# Fitting a nanobody to a PTS EIIA protein

A methionine, its flexible, sulfur-bearing side chain projecting from a helix, marks a site of helices and loops on our target, a PTS EIIA type-2 domain-containing protein from Companilactobacillus.

Target sequence: MEILDLLNKNQMDFNIDAKSQIEVIRDMAQMFLKDGVITDVDKYVESVMEREKTGTTGVGEGIAIPHGKANVVKTSSIAFAKLNTPVEWDALDGKKVSMVFMLSIPGGSESKEHLRVLSLLAQSLMDDDVIDALKVAETKDDIINIFKDKEITE

Starting nanobody sequence: QLQLQESGPGLVKPSETLSLTCTVSGGSTSDKNYGWGWIRQPPGKGLEWIGHILGTGYPFYEPSLENRVTISVDTSKNQFSLKLSSVTAADTAVYYCARELGFDYADHRGQGTLVTVSS

Here is the predicted structure of the unmutated complex.
Amino acid sequence: MEILDLLNKNQMDFNIDAKSQIEVIRDMAQMFLKDGVITDVDKYVESVMEREKTGTTGVGEGIAIPHGKANVVKTSSIAFAKLNTPVEWDALDGKKVSMVFMLSIPGGSESKEHLRVLSLLAQSLMDDDVIDALKVAETKDDIINIFKDKEITE
Amino acid sequence: QLQLQESGPGLVKPSETLSLTCTVSGGSTSDKNYGWGWIRQPPGKGLEWIGHILGTGYPFYEPSLENRVTISVDTSKNQFSLKLSSVTAADTAVYYCARELGFDYADHRGQGTLVTVSS
Repeated sequence: MEILDLLNKNQMDFNIDAKSQIEVIRDMAQMFLKDGVITDVDKYVESVMEREKTGTTGVGEGIAIPHGKANVVKTSSIAFAKLNTPVEWDALDGKKVSMVFMLSIPGGSESKEHLRVLSLLAQSLMDDDVIDALKVAETKDDIINIFKDKEITE
Repeated sequence: QLQLQESGPGLVKPSETLSLTCTVSGGSTSDKNYGWGWIRQPPGKGLEWIGHILGTGYPFYEPSLENRVTISVDTSKNQFSLKLSSVTAADTAVYYCARELGFDYADHRGQGTLVTVSS
């Protein structure tokens, strides 16, 4: 599975007002619930917060990649959010987070496949051209096109 | 020319920590285009991916091992390392360090070092 297979315009929000890490994750989980990706917000958020305990998902440059594996997840999907106010995430570079890509992982799925997606996402998000494009992106299509251009050049 | 060379003890006692270092020459461990990984091959079995660390310092681990594994990088020495805690006989394997292009695709690999877990 590829990043573009999982990015979904129905799960993008450019105006998240949450003030804490768990509030951001909960707001993004609501997008998953609305689109039928998950069946229980609280259980999904719990799985994401359990993952955060083992190590930060703040990969640097104001970007985080929270993820949770749970039986309440029906399909693999990536949600995107731009935060109106940067939020503390204990990121590797000490910077607060303003853009979030959250991955849903079905319980019982093959862990290596989703780990591959997370690693490729983190690697792509450290490309200066990708970061610059994300900062100025204004539409859901802008987000999709950023990753189309990345995959074509690979 | 890129070269990867494993080093570390070949014998580790059960319950102790396996510790290996990979020295990189002809390339840079801080190159954001690559992952720096560890792979192992237990006797009579196939290759098992352990994990990698990206040039940015962000690690990814095989889920079944993640509670016991730490991969780190020392850019000043151009080295990256593996620590695997609480080892058992099941951890006996030939261990390889690797440069990875994308996930799980080693474009260069060291010669390997046998680590035996035994009393």

All structures and binding outcomes here come from computation, and none has been measured. Each variant mutates the binder and is compared with the baseline, the best design so far. Numbering runs sequentially along each chain, without an antibody scheme.

## 1. K32A

Q: K32, in the binder's CDR1 loop, only grazes target Q123 and M126. What does K32A do to binding?

A: It weakens predicted binding, so the starting design remains the baseline. The variant has no reliable bound structure to explain why, though lysine's reach or charge may matter more than its light contacts suggest.

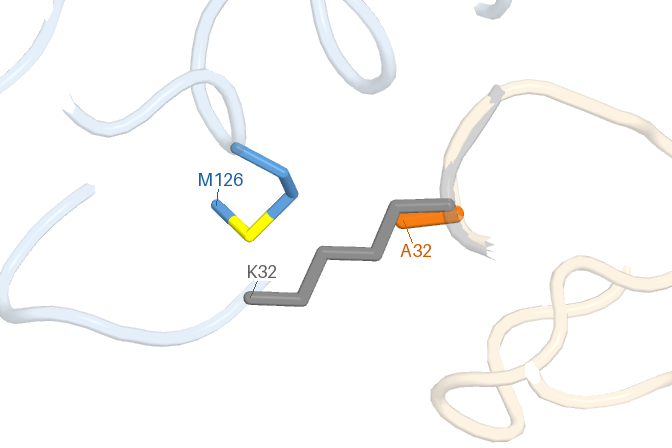
K32A is overlaid on the baseline pose near target M126, with the old side chain gray, the new one orange and the target residue blue. Here and below, any dashes link polar atoms that lie close in one sampled model; the description keeps to bonds found in a majority of the models.

## 2. F103Y

Q: F103 in CDR3 rests against target K112, L115, R116 and S119. Assume F103Y is introduced. Is binding predicted to drop?

A: Yes, it is predicted to drop, and phenylalanine stays. The tyrosine's contacts are uncertain. Its hydroxyl lengthens an already large side chain, which this helical surface may struggle to accommodate.

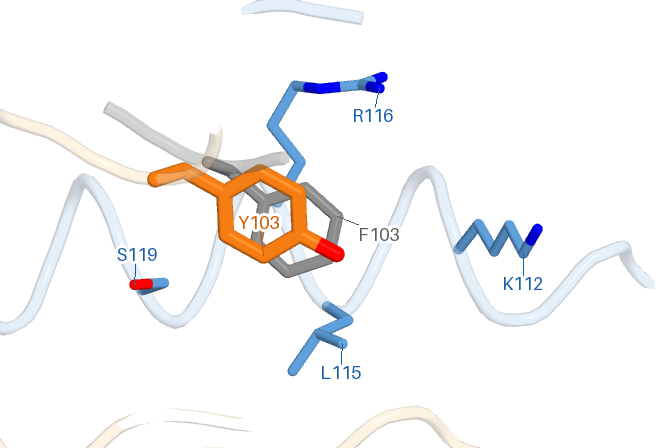
F103Y is shown with target K112, L115, R116 and S119.

## 3. N33W

Q: N33 in CDR1 hydrogen-bonds through its backbone to target Q123. Is N33W a good or bad idea for binding?

A: A bad idea, as modelled binding drops, and the mutation is set aside. No dependable pose emerges. A backbone bond needs no particular side chain, but a bulky indole could shift the loop that presents it.

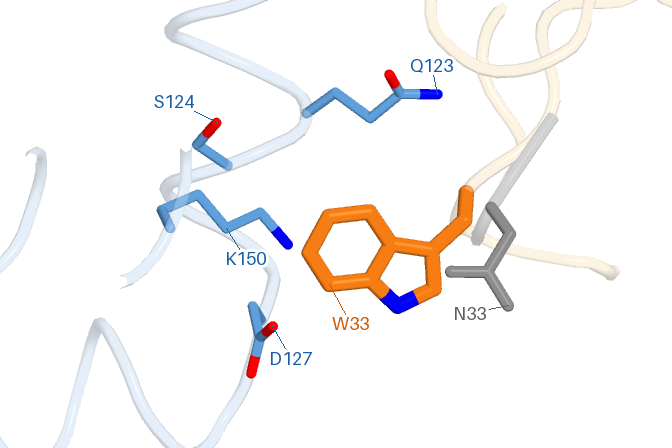
N33W is overlaid on the baseline pose with target Q123, S124, D127 and K150.

## 4. F103V

Q: The binder's F103 ring lies on target K112, L115, R116 and S119. Does F103V do anything to binding at all?

A: Yes, it greatly strengthens predicted binding, and this variant becomes the baseline. V103 keeps the contacts with target K112, L115 and R116 but lets go of S119. Elsewhere, binder K32 gains a hydrogen bond from its backbone to target Q123 and another to the backbone of target M126. The compact valine may let the whole nanobody settle more snugly.

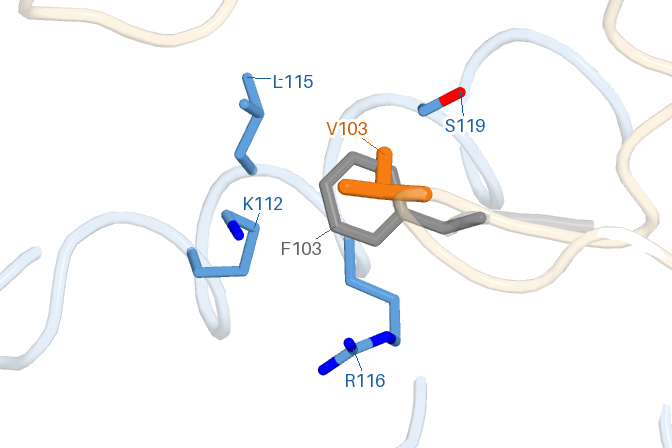
F103V is shown with target K112, L115, R116 and S119.

## 5. F60I/D104I

Q: F60 in CDR2 covers target L118, S119 and A122, while D104 in CDR3 forms a salt bridge with target K112. What does F60I/D104I do to binding?

A: It sharply weakens computed binding, and neither mutation is kept. The binder cannot be placed with confidence. Isoleucine offers neither phenylalanine's broad face nor aspartate's charge, so either change, or both, could be responsible.

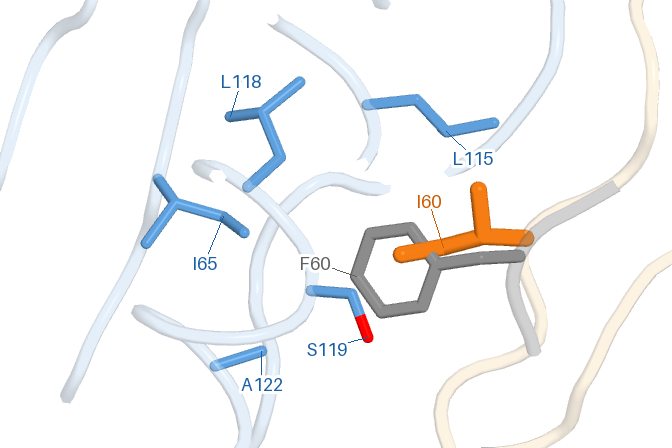
F60I is overlaid on the baseline pose with target I65, L115, L118, S119 and A122.

## 6. Y58D

Q: Y58 in CDR2 hydrogen-bonds to the backbone of target T56 and leans on target V59 and L92. Assume Y58D is introduced. Is binding predicted to drop?

A: Yes, it is predicted to drop steeply, so tyrosine stays. There is no trustworthy pose to inspect. A short, charged aspartate probably suits these nonpolar neighbours poorly, since burying a carboxylate costs it favourable interactions with water.

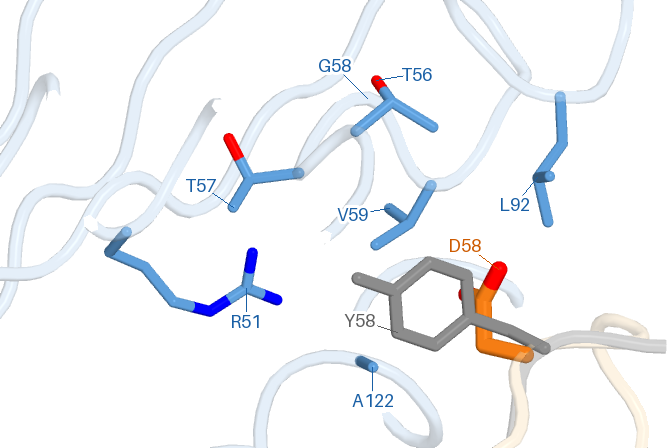
Y58D is overlaid on the baseline pose with target R51, T56, T57, G58, V59, L92 and A122.

## 7. V103F/D104P

Q: Binder V103 touches target K112, L115 and R116, and binder D104 pairs with the charge of that lysine. Is V103F/D104P a good or bad idea?

A: A bad idea, with expected binding falling far below the baseline, which stands. The new contacts are unresolved. Phenylalanine restores bulk that was unfavourable earlier, while proline removes a charge and constrains the backbone. Their shares of the loss cannot be separated here.

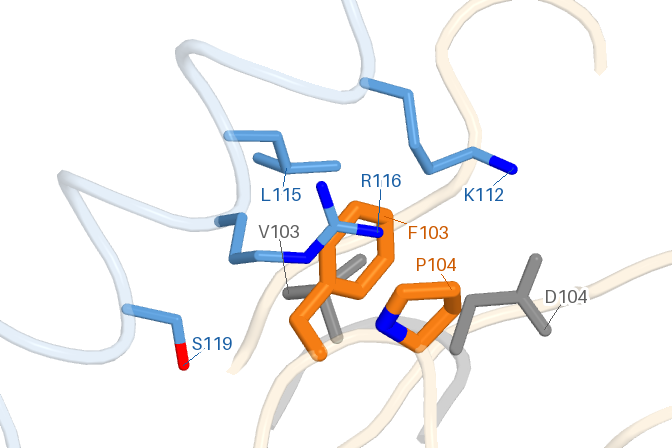
V103F/D104P is overlaid on the baseline pose with target K112, L115, R116 and S119.

## 8. K32H/T56D

Q: Binder K32 now hydrogen-bonds with target Q123 and M126 and forms a salt bridge with target D128. Binder T56, in CDR2, sits against target M126. Does K32H/T56D do anything to binding?

A: Yes, it greatly weakens predicted binding, and the pair is dropped. No convincing pose results. Histidine, shorter and mostly neutral, may lose the salt bridge, and aspartate may be uncomfortable beside methionine, but neither effect is isolated.

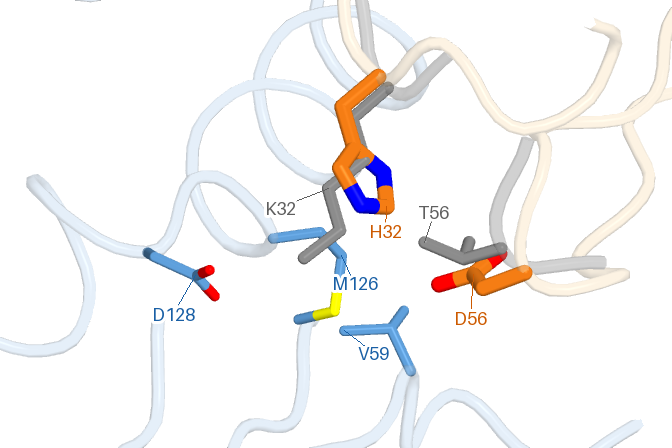
K32H/T56D is overlaid on the baseline pose with target V59, M126 and D128.

## 9. D104N

Q: Binder D104 makes a salt bridge with target K112. What does D104N do to binding?

A: It weakens modelled binding severely, so aspartate is retained. Although the variant's placement is uncertain, the comparison is informative. Asparagine has nearly the same shape but no charge, which suggests that the negative charge is what matters.

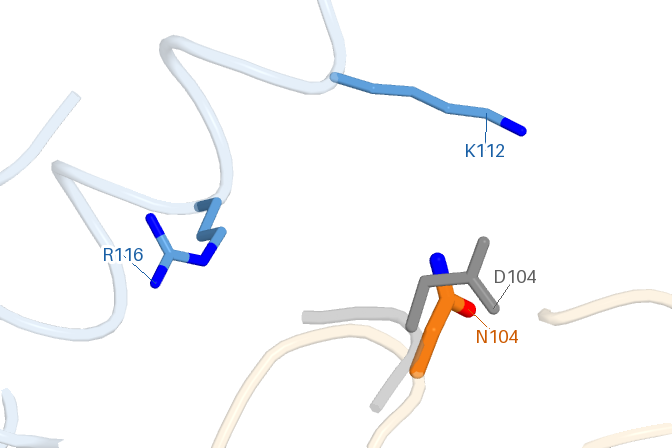
D104N is shown with target K112 and R116.

## 10. T56N

Q: Binder T56 contacts target M126. Assume T56N is introduced. Is binding predicted to drop?

A: No, it is predicted to rise substantially, and T56N joins the baseline. N56 still lies against target M126 and adds a hydrogen bond to the backbone of target V59. Nearby, binder Y58 gains a hydrogen bond to target R51 and contact with target T57. The neutral amide reaches farther than threonine's hydroxyl, plausibly tying CDR2 to the target loop.

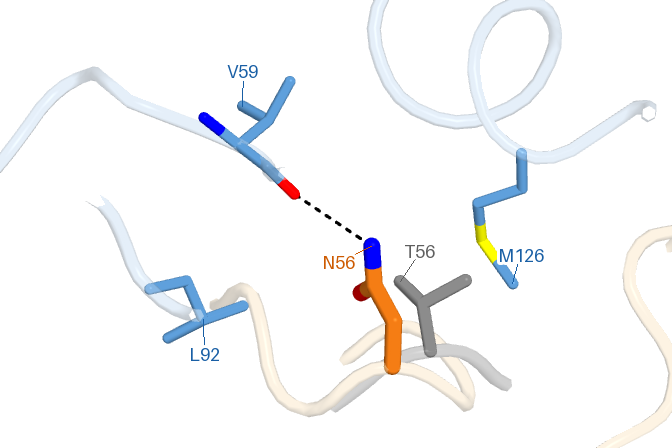
Binder T56N is shown with target V59, L92 and M126.

## 11. Y58F

Q: Binder Y58 hydrogen-bonds to target R51 and the target T56 backbone, and rests on target T57, V59 and L92. Is Y58F a good or bad idea?

A: Neither, really. Predicted binding holds about steady, and the baseline keeps tyrosine. F58 gives up the hydrogen bonds but still meets target T57, V59 and L92, along with I65. The hydroxyl seems dispensable, perhaps because nonpolar contact does most of the work.

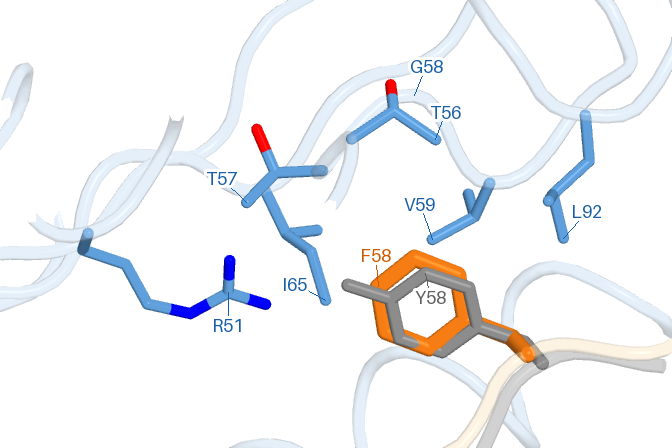
Y58F is shown with target R51, T56, T57, G58, V59, I65 and L92.

## 12. G55S/Y105D

Q: G55 in CDR2 just brushes target M126, and Y105 in CDR3 has no lasting contact with the target. Does G55S/Y105D do anything to binding at all?

A: Yes, it strengthens computed binding, and both mutations carry forward. S55 still only skims target M126, and D105 finds no consistent partner on the target. Binder W49 loses contact with target L115, as does binder Y58 with target T57. The contacts do not explain the gain, and neither mutation can be credited alone.

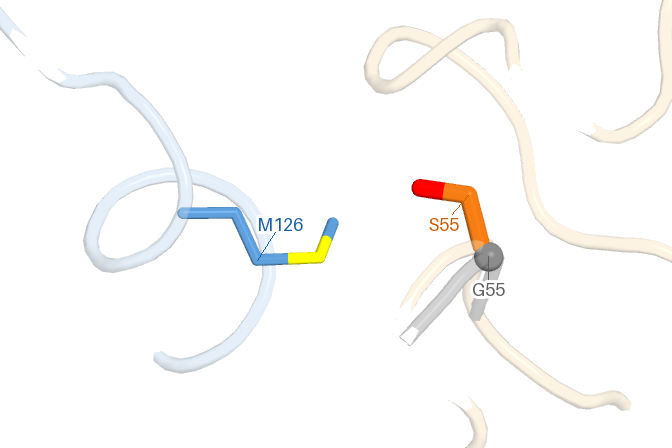
G55S is shown with target M126.

## 13. V103F

Q: Binder V103 nestles against target K112, L115 and R116, and its backbone now hydrogen-bonds to that arginine. What does V103F do to binding?

A: It weakens predicted binding, so valine stays. F103 touches the same residues plus target S119, but loses the backbone bond. Binder Y58 regains target T57, while binder K32 loses its backbone bond to target Q123. The ring appears to buy extra contact at the expense of the binder's overall seating.

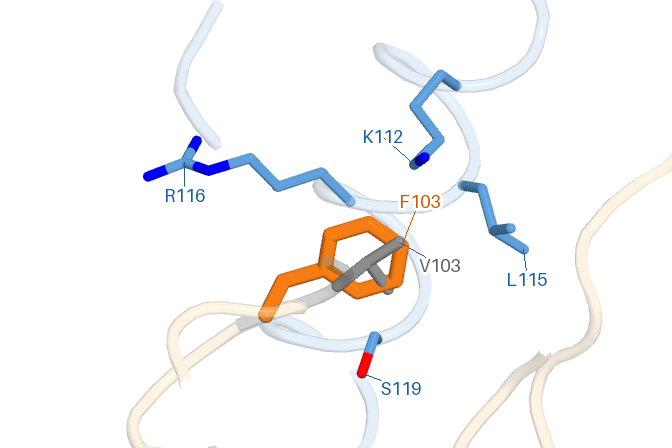
V103F is shown with target K112, L115, R116 and S119.

## 14. Y58L

Q: Binder Y58 hydrogen-bonds to the target T56 backbone and touches target V59 and L92. Assume Y58L is introduced. Is binding predicted to drop?

A: No, it is predicted to stay roughly level, and the baseline is unchanged. L58 retains only the contact with target L92, and binder K32 loses its backbone bond to target Q123. With leucine and phenylalanine tolerated and aspartate penalised, hydrophobic character seems to count for more here than a ring or a hydroxyl.

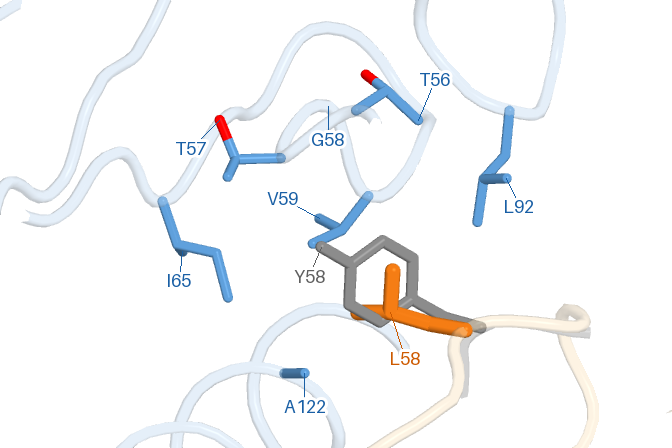
Y58L is shown with target T56, T57, G58, V59, I65, L92 and A122.

## 15. V103Y

Q: Binder V103 contacts target K112, L115 and R116, with a hydrogen bond from its backbone to the arginine. Is V103Y a good or bad idea?

A: A bad idea, since modelled binding drops sharply, and valine remains. Y103 meets the same residues without the backbone bond, and E62 in the binder's framework loses its salt bridge with target K112. Again, a large aromatic group here probably disturbs the surrounding polar contacts.

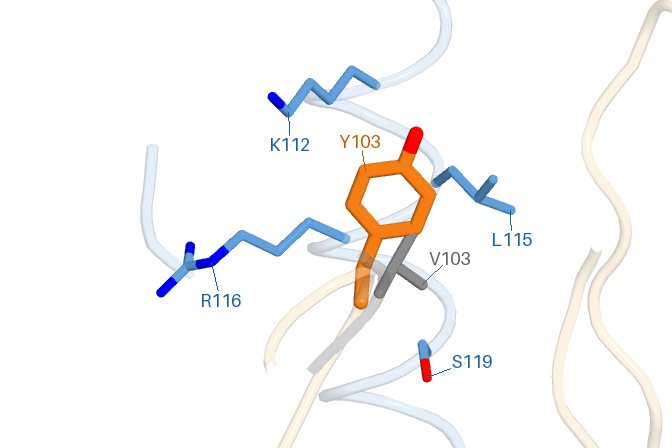
V103Y is shown with target K112, L115, R116 and S119.

## What this target wants from a binder

The best design is variant 12, which carries G55S/T56N/F103V/Y105D. It is predicted to bind far better than the start, and its interface is modelled with confidence.

Final sequence: QLQLQESGPGLVKPSETLSLTCTVSGGSTSDKNYGWGWIRQPPGKGLEWIGHILSNGYPFYEPSLENRVTISVDTSKNQFSLKLSSVTAADTAVYYCARELGVDDADHRGQGTLVTVSS

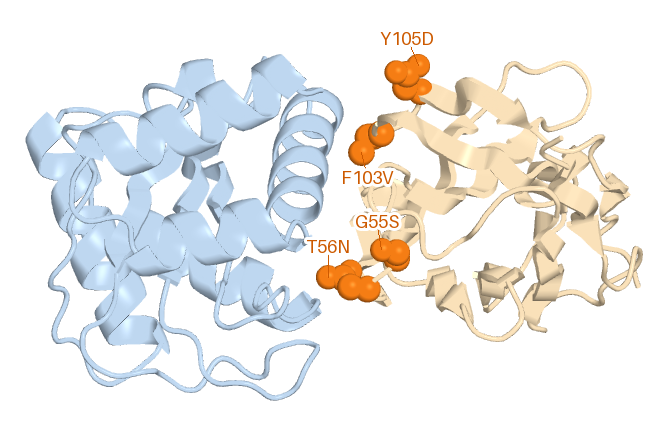
The final complex is shown with the target pale blue, the binder pale orange and the side chains that differ from the start as orange spheres.

In CDR3, the predictions favor a compact nonpolar valine at 103, against target K112, L115 and R116, and a negatively charged aspartate at 104. Binder D104 and E62 both form salt bridges with target K112, while framework W49 and P63 touch target K112 and L115 respectively.

In CDR2, they favor a neutral amide at 56, spanning target M126 and the target V59 backbone, and a largely hydrophobic side chain at 58, where tyrosine, phenylalanine and leucine fare alike. Binder L54 and F60 cover the helical surface from target L118 to M126, and binder H52 hydrogen-bonds to target S119, though none of these is varied alone. Binder S55 and D105 are supported only as a pair.

In CDR1, they favor keeping K32 and N33, whose backbones engage target Q123, with the lysine also reaching target M126.

The binder changes predicted to be worth avoiding are aromatic bulk at 103, loss of the charge at 104, aspartate at 58, alanine at 32 and tryptophan at 33.